A tryptophan on a short helix is the landmark of this site on a NIL domain-containing protein from Verrucomicrobiota. Beside it runs a strand whose backbone offers hydrogen bonds, and a 69-residue helical minibinder is modelled lying across both.

Target: MPSPKKKPAAPSDAKAEPKLPPDPRQSKSRLWLTFPAPLITRPVIWELGQKFKVVFNLRQVSVGKDIGIVCLELDGARSEIRAAINWLESLGIEVEPVEISVLES

Starting binder: GVEDRIREKAEELAELRKEIGDEDEFNRVLNRAVQEFMEELKSEGFSESEAFYYALLLAQEAFELVNRQ

Here is the predicted structure of the unmutated complex.
Amino acid sequence: MPSPKKKPAAPSDAKAEPKLPPDPRQSKSRLWLTFPAPLITRPVIWELGQKFKVVFNLRQVSVGKDIGIVCLELDGARSEIRAAINWLESLGIEVEPVEISVLES
Amino acid sequence: GVEDRIREKAEELAELRKEIGDEDEFNRVLNRAVQEFMEELKSEGFSESEAFYYALLLAQEAFELVNRQ
């Protein structure tokens, strides 16, 4: 496929533009994470962003004294997301996927 | 203190939610603000762990305020 040297000018993508096809190698996964108490004060989510080639976004945060619950969205290659999930589980964090659309598989 | 700063920034984000109708756009703004707060604290001499924890508390407070609206 020839490399495009020029693209049509597109408006800022700050607004919703659902017409664009998804990137075939990029994926989004939204996850419920349950942190045991010893991990609440450790910056696990920022460590995850440093260890894996994923972008993370906090969607909900509820941290208490005994348990932390975070809704986290990961954007990246499926293999990087899978590795990040495996790493989180290896630390003792429970990971449960939110209902998955085709774009997030 | 830091707790007052967290409350003030969370209130600002909750007001911004009213101006930004798109949920994904607001989420990007919130996540950027959380990251910036963490970097501010680190530049002020807070430990990396403290800065991360306070940044999570900012996100939590902002989401709680938004959910009440």
């Amino acid at each position: 496929m020839p490399s495009p040297k020029k693209k049509p000018a597109a408006p800022s993508d700050a607004k919703a533009e659902p017409k664009l096809p998804p990137d075939p190698r990029q994926s989004k996964s939204r996850l419920w994470l349950t942190f045991p108490a010893p991990l609440i004060t450790r910056p696990v989510i920022w460590e995850l962003g440093q260890k894996f080639k994923v972008v993370f976004n906090l969607r909900q945060v509820s941290v208490g004294k005994d348990i932390g619950i975070v809704c986290l969205e990961l954007d990246g290659a499926r293999s990087e997301i899978r590795a990040a999930i495996n790493w989180l589980e290896s630390l003792g964090i429970e990971v449960e996927p939110v209902e998955i659309s085709v774009l997030e598989s | 203190g830091v707790e007052d700063r967290i409350r003030e920034k969370a209130e600002e984000l909750a007001e911004l939610r009213k101006e930004i109708g798109d949920e994904d756009e607001f989420n990007r703004v919130l996540n950027r603000a959380v990251q910036e707060f963490m970097e501010e604290l680190k530049s002020e001499g807070f430990s990396e762990s403290e800065a991360f924890y306070y940044a999570l508390l900012l996100a939590q407070e902002a989401f709680e305020l938004v959910n009440r609206q």

All structures and binding effects here come from computation, not from measurement. The binder faces the target with its second and third helices. Every mutation is in the binder, and each variant is built on the current lead, the best design so far.

## Variant 1: Asn31Thr, Phe52Trp, Leu56Tyr

Asn31, on helix 2, lies against target Asn57 and Leu58 and hydrogen-bonds to the Leu58 backbone. On helix 3, Phe52 rests on target Pro43 and Trp46, while Leu56 grazes Trp46, Leu58 and Val61. With all three replaced, the model rates binding far less likely and finds no reliable pose. Two larger rings may crowd the interface, or threonine may miss the hydrogen bond; the effects cannot be separated.

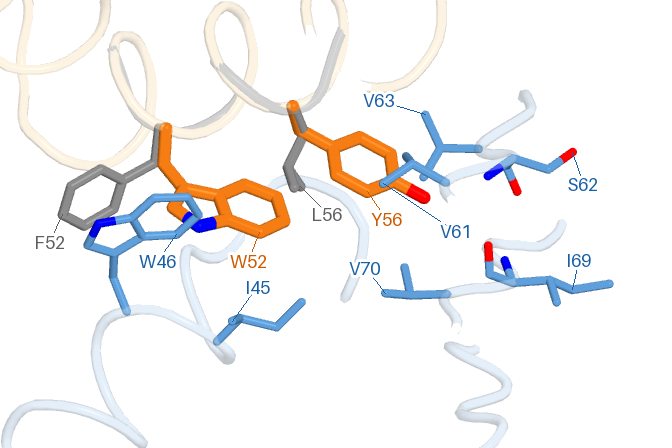
Phe52Trp and Leu56Tyr overlaid on the earlier pose near target Ile45, Trp46 and Val61, with old side chains gray, new ones orange and target residues blue. Throughout, dashed lines are the polar contacts of just the one model drawn; a bond that most other predictions lack is treated as absent in the text.

## Variant 2: Tyr53Thr

Tyr53, on helix 3, covers target Ile40 and Thr41. The threonine variant is less likely to bind, by the model. It only brushes Thr41, which suggests that a short side chain cannot span the gap the ring fills.

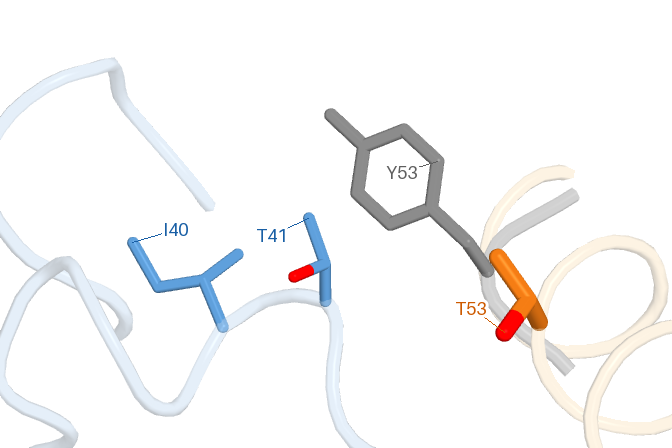
Tyr53Thr beside target Ile40 and Thr41.

## Variant 3: Gln60Leu

The binder's Gln60, on helix 3, contacts target Val61 and Ser62 and hydrogen-bonds to the backbone of Val63. Leucine makes predicted binding much less likely, and no dependable pose emerges. A hydrocarbon side chain cannot form that bond, and may leave a polar backbone group covered but unpaired.

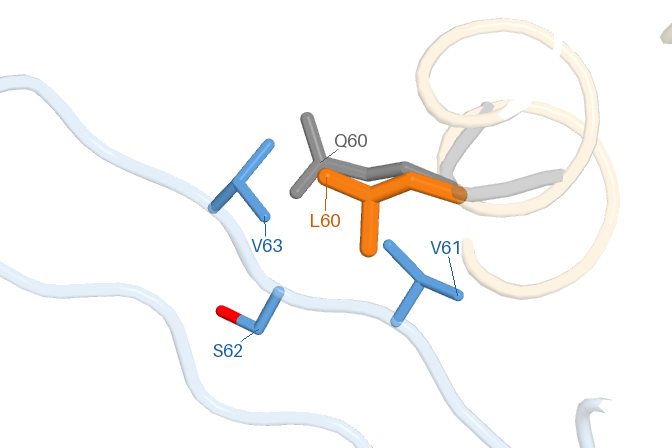
Gln60Leu overlaid on the earlier pose, by target Val61, Ser62 and Val63.

## Variant 4: Asp22Met, Val34Ile, Phe63Arg

Asp22 is a loop residue without a lasting target contact, and Val34, on helix 2, touches target Trp46. Phe63, on helix 3, lies along the target strand from Leu58 to Val61. The modelled chance of binding falls sharply, and the binder's placement becomes uncertain. Putting a positive charge near target Arg59 in place of a flat ring is a plausible cause, though not an isolated one.

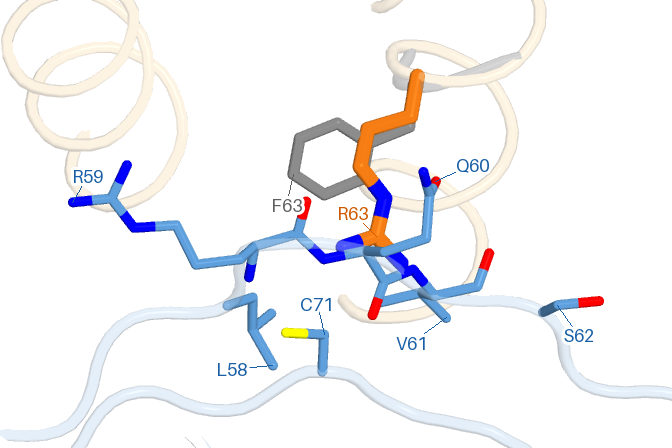
Phe63Arg overlaid on the earlier pose, along target Leu58 to Ser62.

## Variant 5: Gln60Arg

Arginine now replaces the binder glutamine that bonds to the target's Val63 backbone. By the model, this variant is far less likely to bind, with no trustworthy pose. Arginine can donate hydrogen bonds, so polarity alone seems insufficient; its length and charge may not suit the place the amide occupies.

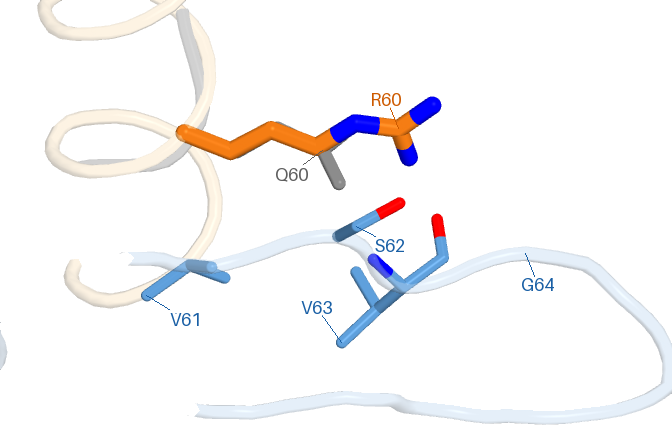
Gln60Arg overlaid on the earlier pose, by target Val61 to Gly64.

## Variant 6: Gln35Arg, Leu56Met, Asn67His

Gln35, on helix 2, hydrogen-bonds to target Trp46. Leu56 lightly touches target Trp46, Leu58 and Val61, and Asn67, near the end of helix 3, grazes target Gln60. The model finds this combination more likely to bind, and it becomes the current lead.

Arg35 lies against target Trp46 and Phe56 and hydrogen-bonds to the Phe56 backbone. Met56 meets target Trp46 and Leu58, His67 makes no lasting contact, and binder Glu48 now reaches target Pro43. Arginine suits aromatic neighbors and is long enough to link the target's helix and strand, but no single mutation can be credited.

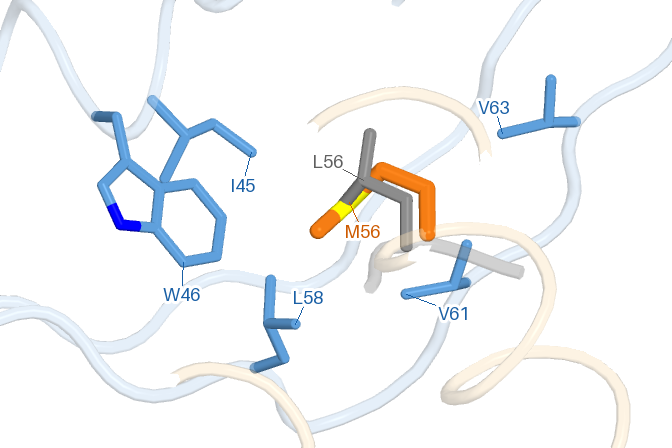
Leu56Met among target Ile45, Trp46, Leu58, Val61 and Val63.

## Variant 7: Met56Leu

Met56, in contact with target Trp46 and Leu58, reverts to leucine. Binding becomes more likely in the model, and this variant takes over as lead, retaining Arg35 and His67.

Leu56 settles on target Leu58 and Val61. Binder Glu48 moves from target Pro43 to Trp46, Phe52 trades target Arg42 for Ile45, and Ala59 loses target Val61. The less flexible leucine may fit this aliphatic patch better. The earlier gain therefore appears to come from Arg35, His67 or both.

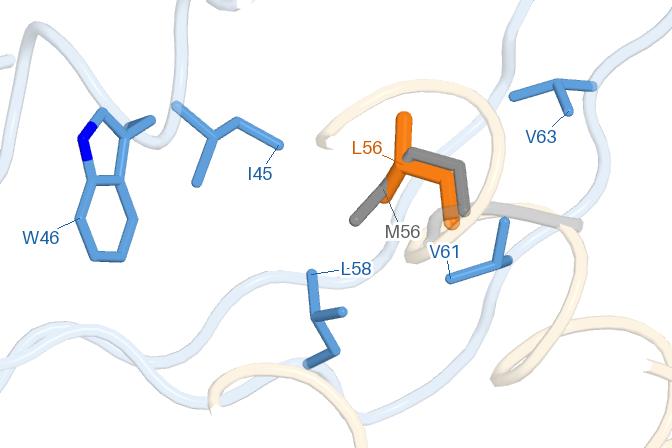
Met56Leu among target Ile45, Trp46, Leu58, Val61 and Val63.

## Variant 8: Asn27Arg, Asn31Gln, Glu39Phe

On helix 2, Asn27 and Asn31 both hydrogen-bond to the target's Leu58 backbone, and they lean on Arg59 and Asn57 respectively. Glu39 scarcely reaches target Trp46. The triple mutant is much less likely to bind, by the model, which cannot place it reliably. Longer side chains may overshoot the strand, and Arg27 could repel target Arg59, but the cause remains open.

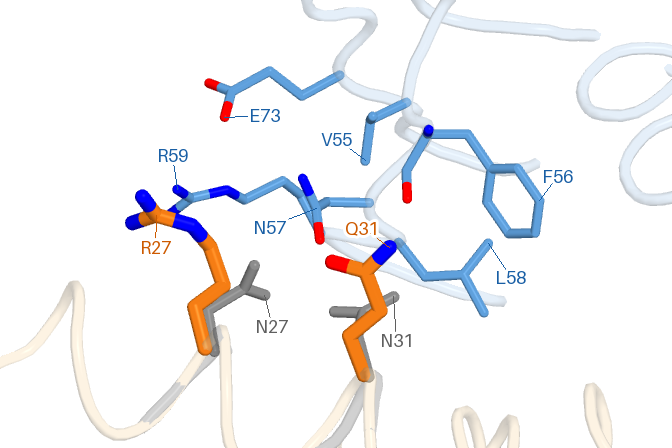
Asn27Arg and Asn31Gln overlaid on the earlier pose, along target Val55 to Arg59.

## Variant 9: Glu39Asp, Lys42Tyr, Phe63Met

Glu39 and Lys42, on helix 2, only skim target Trp46, while Phe63 covers target Leu58, Arg59 and Gln60. The predicted likelihood of binding drops steeply. Asp39 and Tyr42 hold no lasting contact, yet Met63 keeps the ring's partners and adds target Val61, and binder Phe52 regains target Arg42. These contacts do not explain so large a loss.

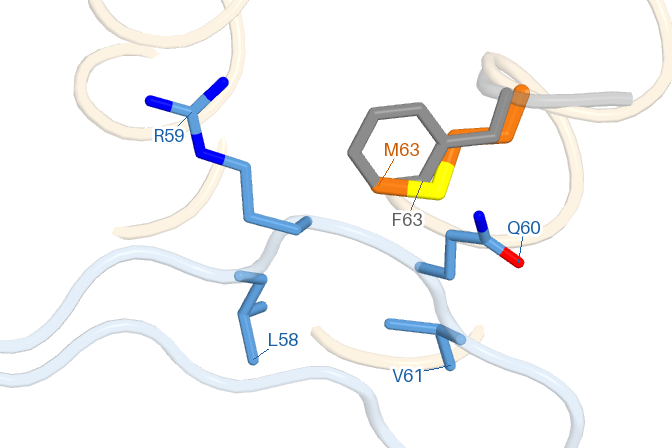
Phe63Met against target Leu58 to Val61.

## Variant 10: Asn31Tyr

Asn31, which fits against target Asn57 and bonds to the Leu58 backbone, is changed alone. With tyrosine here, the model judges binding far less likely and settles on no clear pose. The ring is probably too large for this close approach, and its hydroxyl too far out to replace the amide.

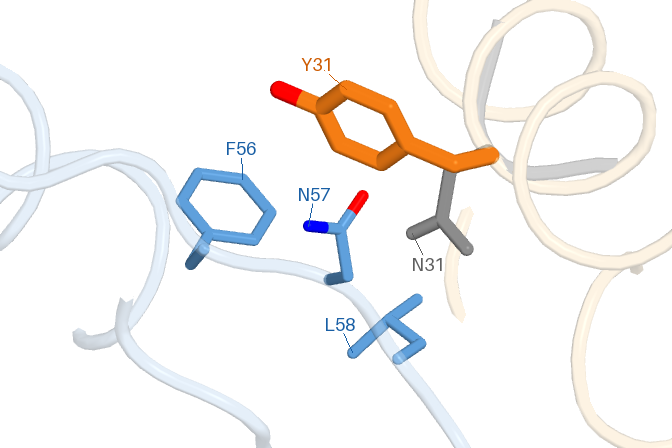
Asn31Tyr overlaid on the earlier pose, by target Phe56, Asn57 and Leu58.

## Variant 11: Met38Val

Met38, on helix 2, rests on target Trp46. Valine makes the design more likely to bind, by the model, and is carried forward in the new lead. Val38 still meets the tryptophan, and binder Val34 gains contact with target Leu58. The smaller side chain may let the helix sit more snugly.

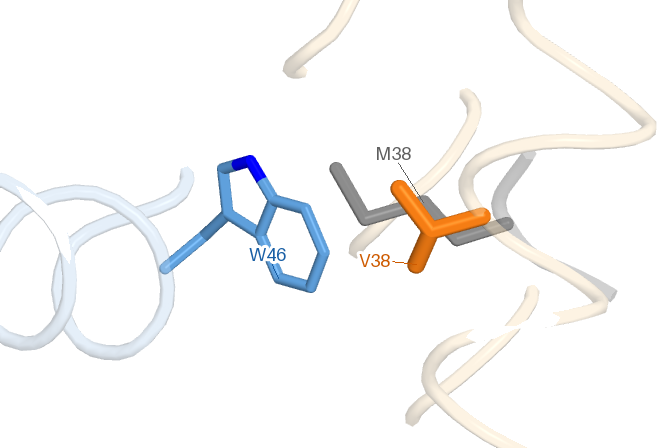
Met38Val beside target Trp46.

## Variant 12: Val38Tyr

The valine against target Trp46 now becomes an aromatic residue. Modelled binding is much less likely. Tyr38 touches the tryptophan, but the binder shifts: its Val34 leaves target Leu58, and its Glu48 loses both packing and a hydrogen bond with Trp46. Valine, methionine and tyrosine rank from smallest to largest, suggesting that space here is limited.

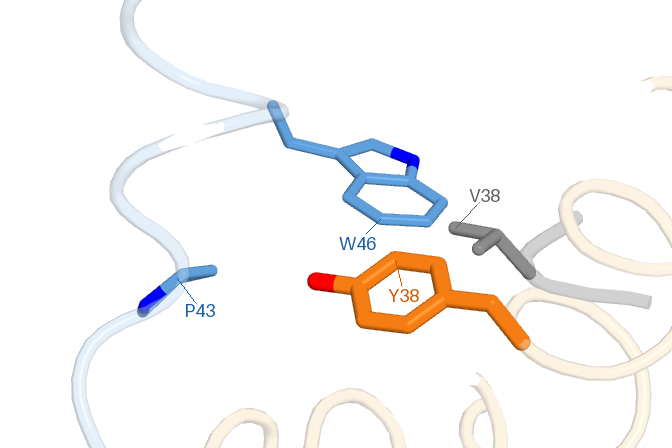
Val38Tyr near target Pro43 and Trp46.

## Variant 13: Leu30Phe

Leu30, on helix 2, makes only glancing contact with target Leu58. Phenylalanine leaves the design far less likely to bind in the model, without a credible pose. A light contact need not mean spare room: the ring may collide with the target or disturb the binder's own core.

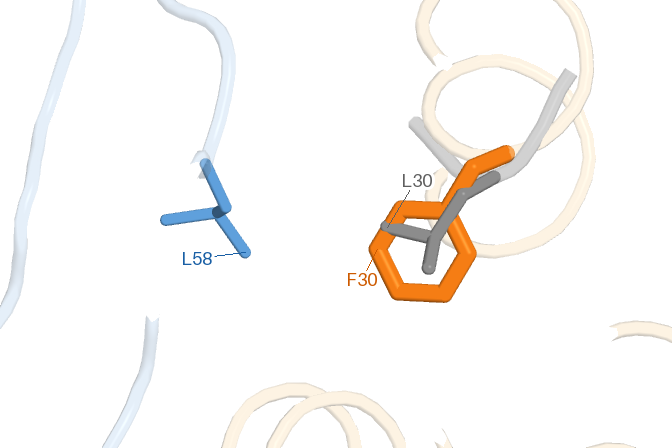
Leu30Phe overlaid on the earlier pose, near target Leu58.

## Variant 14: Asn31Phe

Phenylalanine replaces Asn31, the partner of target Asn57 and the Leu58 backbone. The computed prospect of binding falls a long way, and the pose is unresolved. Like tyrosine, it adds bulk and removes the amide, and either change could be responsible.

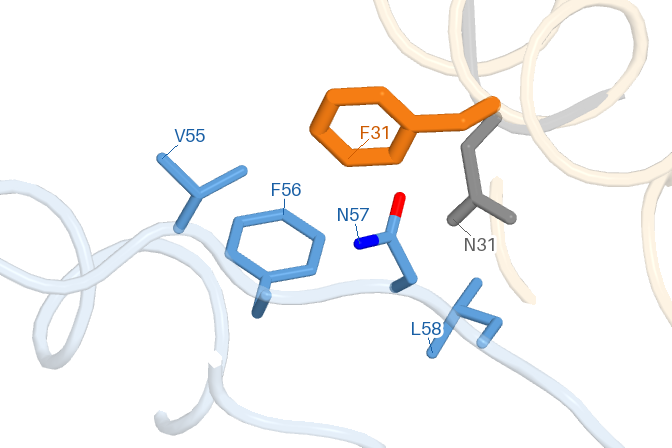
Asn31Phe overlaid on the earlier pose, along target Val55 to Leu58.

## Variant 15: Ser49Gln

Ser49, at the start of helix 3, touches target Pro43. The variant is about as likely to bind as the lead, by the model, and is not kept. Gln49 reaches target Thr41 as well as Pro43, while binder Tyr53 loses target Ile40, so gain and loss may cancel.

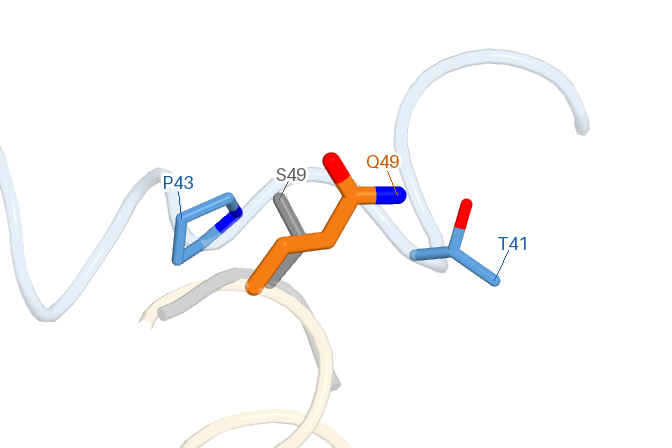
Ser49Gln beside target Thr41 and Pro43.

## Variant 16: Gln60Glu

Binder Gln60, lying on target Val61 and bonded to the Val63 backbone, becomes its acidic counterpart. The model makes binding far less likely and gives no firm pose. Glutamate has nearly the same shape, but is charged and cannot donate a hydrogen bond. Together with leucine and arginine, it points to a need for a neutral amide.

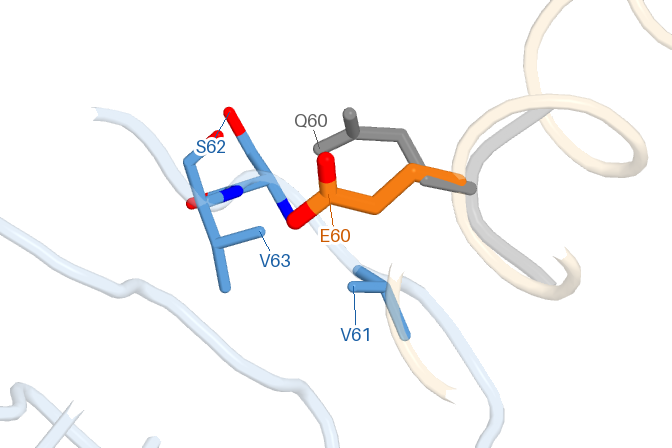
Gln60Glu overlaid on the earlier pose, by target Val61, Ser62 and Val63.

## Variant 17: Asn27Asp, Glu39Met, Tyr53Val

Asn27 hydrogen-bonds to target Arg59 and the Leu58 backbone, Glu39 grazes target Trp46, and Tyr53 covers target Ile40 and Thr41. Together the replacements make predicted binding much less likely, with no convincing placement. Shortening position 53 was already costly with threonine, and aspartate could bring charge against a backbone carbonyl, but their shares are unknown.

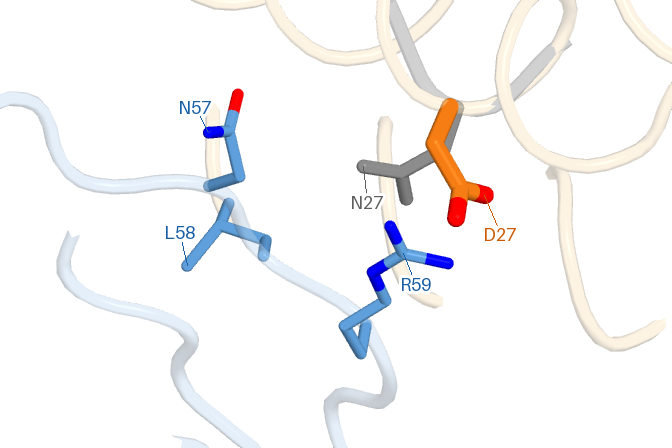
Asn27Asp overlaid on the earlier pose, by target Asn57, Leu58 and Arg59.

## Variant 18: Asn27Ile

Asn27 alone is replaced, removing the amide that bonds to target Arg59 and the Leu58 backbone. The modelled likelihood of binding is essentially unchanged, and the lead stands. Ile27 lies against target Asn57 and Arg59, and binder Glu23 forms a salt bridge with Arg59. These contacts may make up for the lost hydrogen bonds.

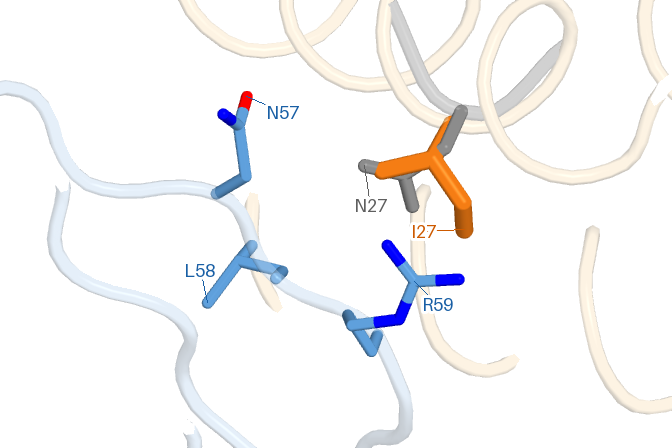
Asn27Ile by target Asn57, Leu58 and Arg59.

## Variant 19: Glu48Asp

Glu48, on helix 3, packs against target Trp46 and hydrogen-bonds to it. With aspartate, the model finds binding neither more nor less likely, so glutamate stays. The shorter Asp48 only brushes target Pro43 and Trp46, and binder Arg35 also slips off the tryptophan. These contacts, at least, seem dispensable.

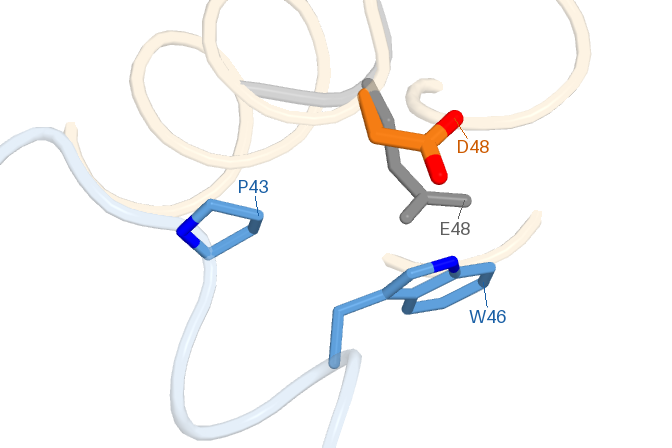
Glu48Asp near target Pro43 and Trp46.

## The final design

The best design is variant 11, which differs from the start by Gln35Arg, Met38Val and Asn67His. By the model, it is far more likely to bind than the starting design, and its interface is predicted with confidence.

Final binder: GVEDRIREKAEELAELRKEIGDEDEFNRVLNRAVREFVEELKSEGFSESEAFYYALLLAQEAFELVHRQ

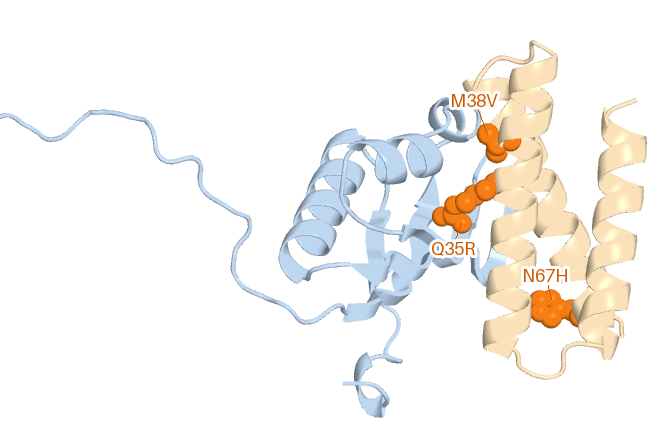
The final complex, with the target pale blue, the binder pale orange and side chains that differ from the start as orange spheres.

## What this target wants

Along the target strand, the predictions favor neutral amides that pair with the backbone: binder Asn31 at target Leu58, and binder Gln60 at target Val63. Aromatic rings at 31 are best avoided, as are leucine, arginine and glutamate at 60. Binder position 27 is less strict, accepting isoleucine, and nearby Asp24 forms a salt bridge with target Arg59.

Around target Trp46 and Leu58, the model prefers compact hydrophobic side chains: valine over methionine or tyrosine at binder position 38, leucine over methionine at 56, and leucine over phenylalanine at 30. Binder Arg35 links target Trp46 to the Phe56 backbone, although its benefit is never separated from that of His67.

The binder's existing rings cover the rest of the site. Tyr53 is favored over a short side chain at target Ile40 and Thr41. Phe52, on target Pro43, Ile45, Trp46 and Phe56, and Phe63, along the strand, seem worth keeping, though each is changed only alongside other mutations. Binder positions 48 and 49 tolerate the polar replacements tried. Overall, the predictions favor a close fit and matched backbone hydrogen bonds over added bulk.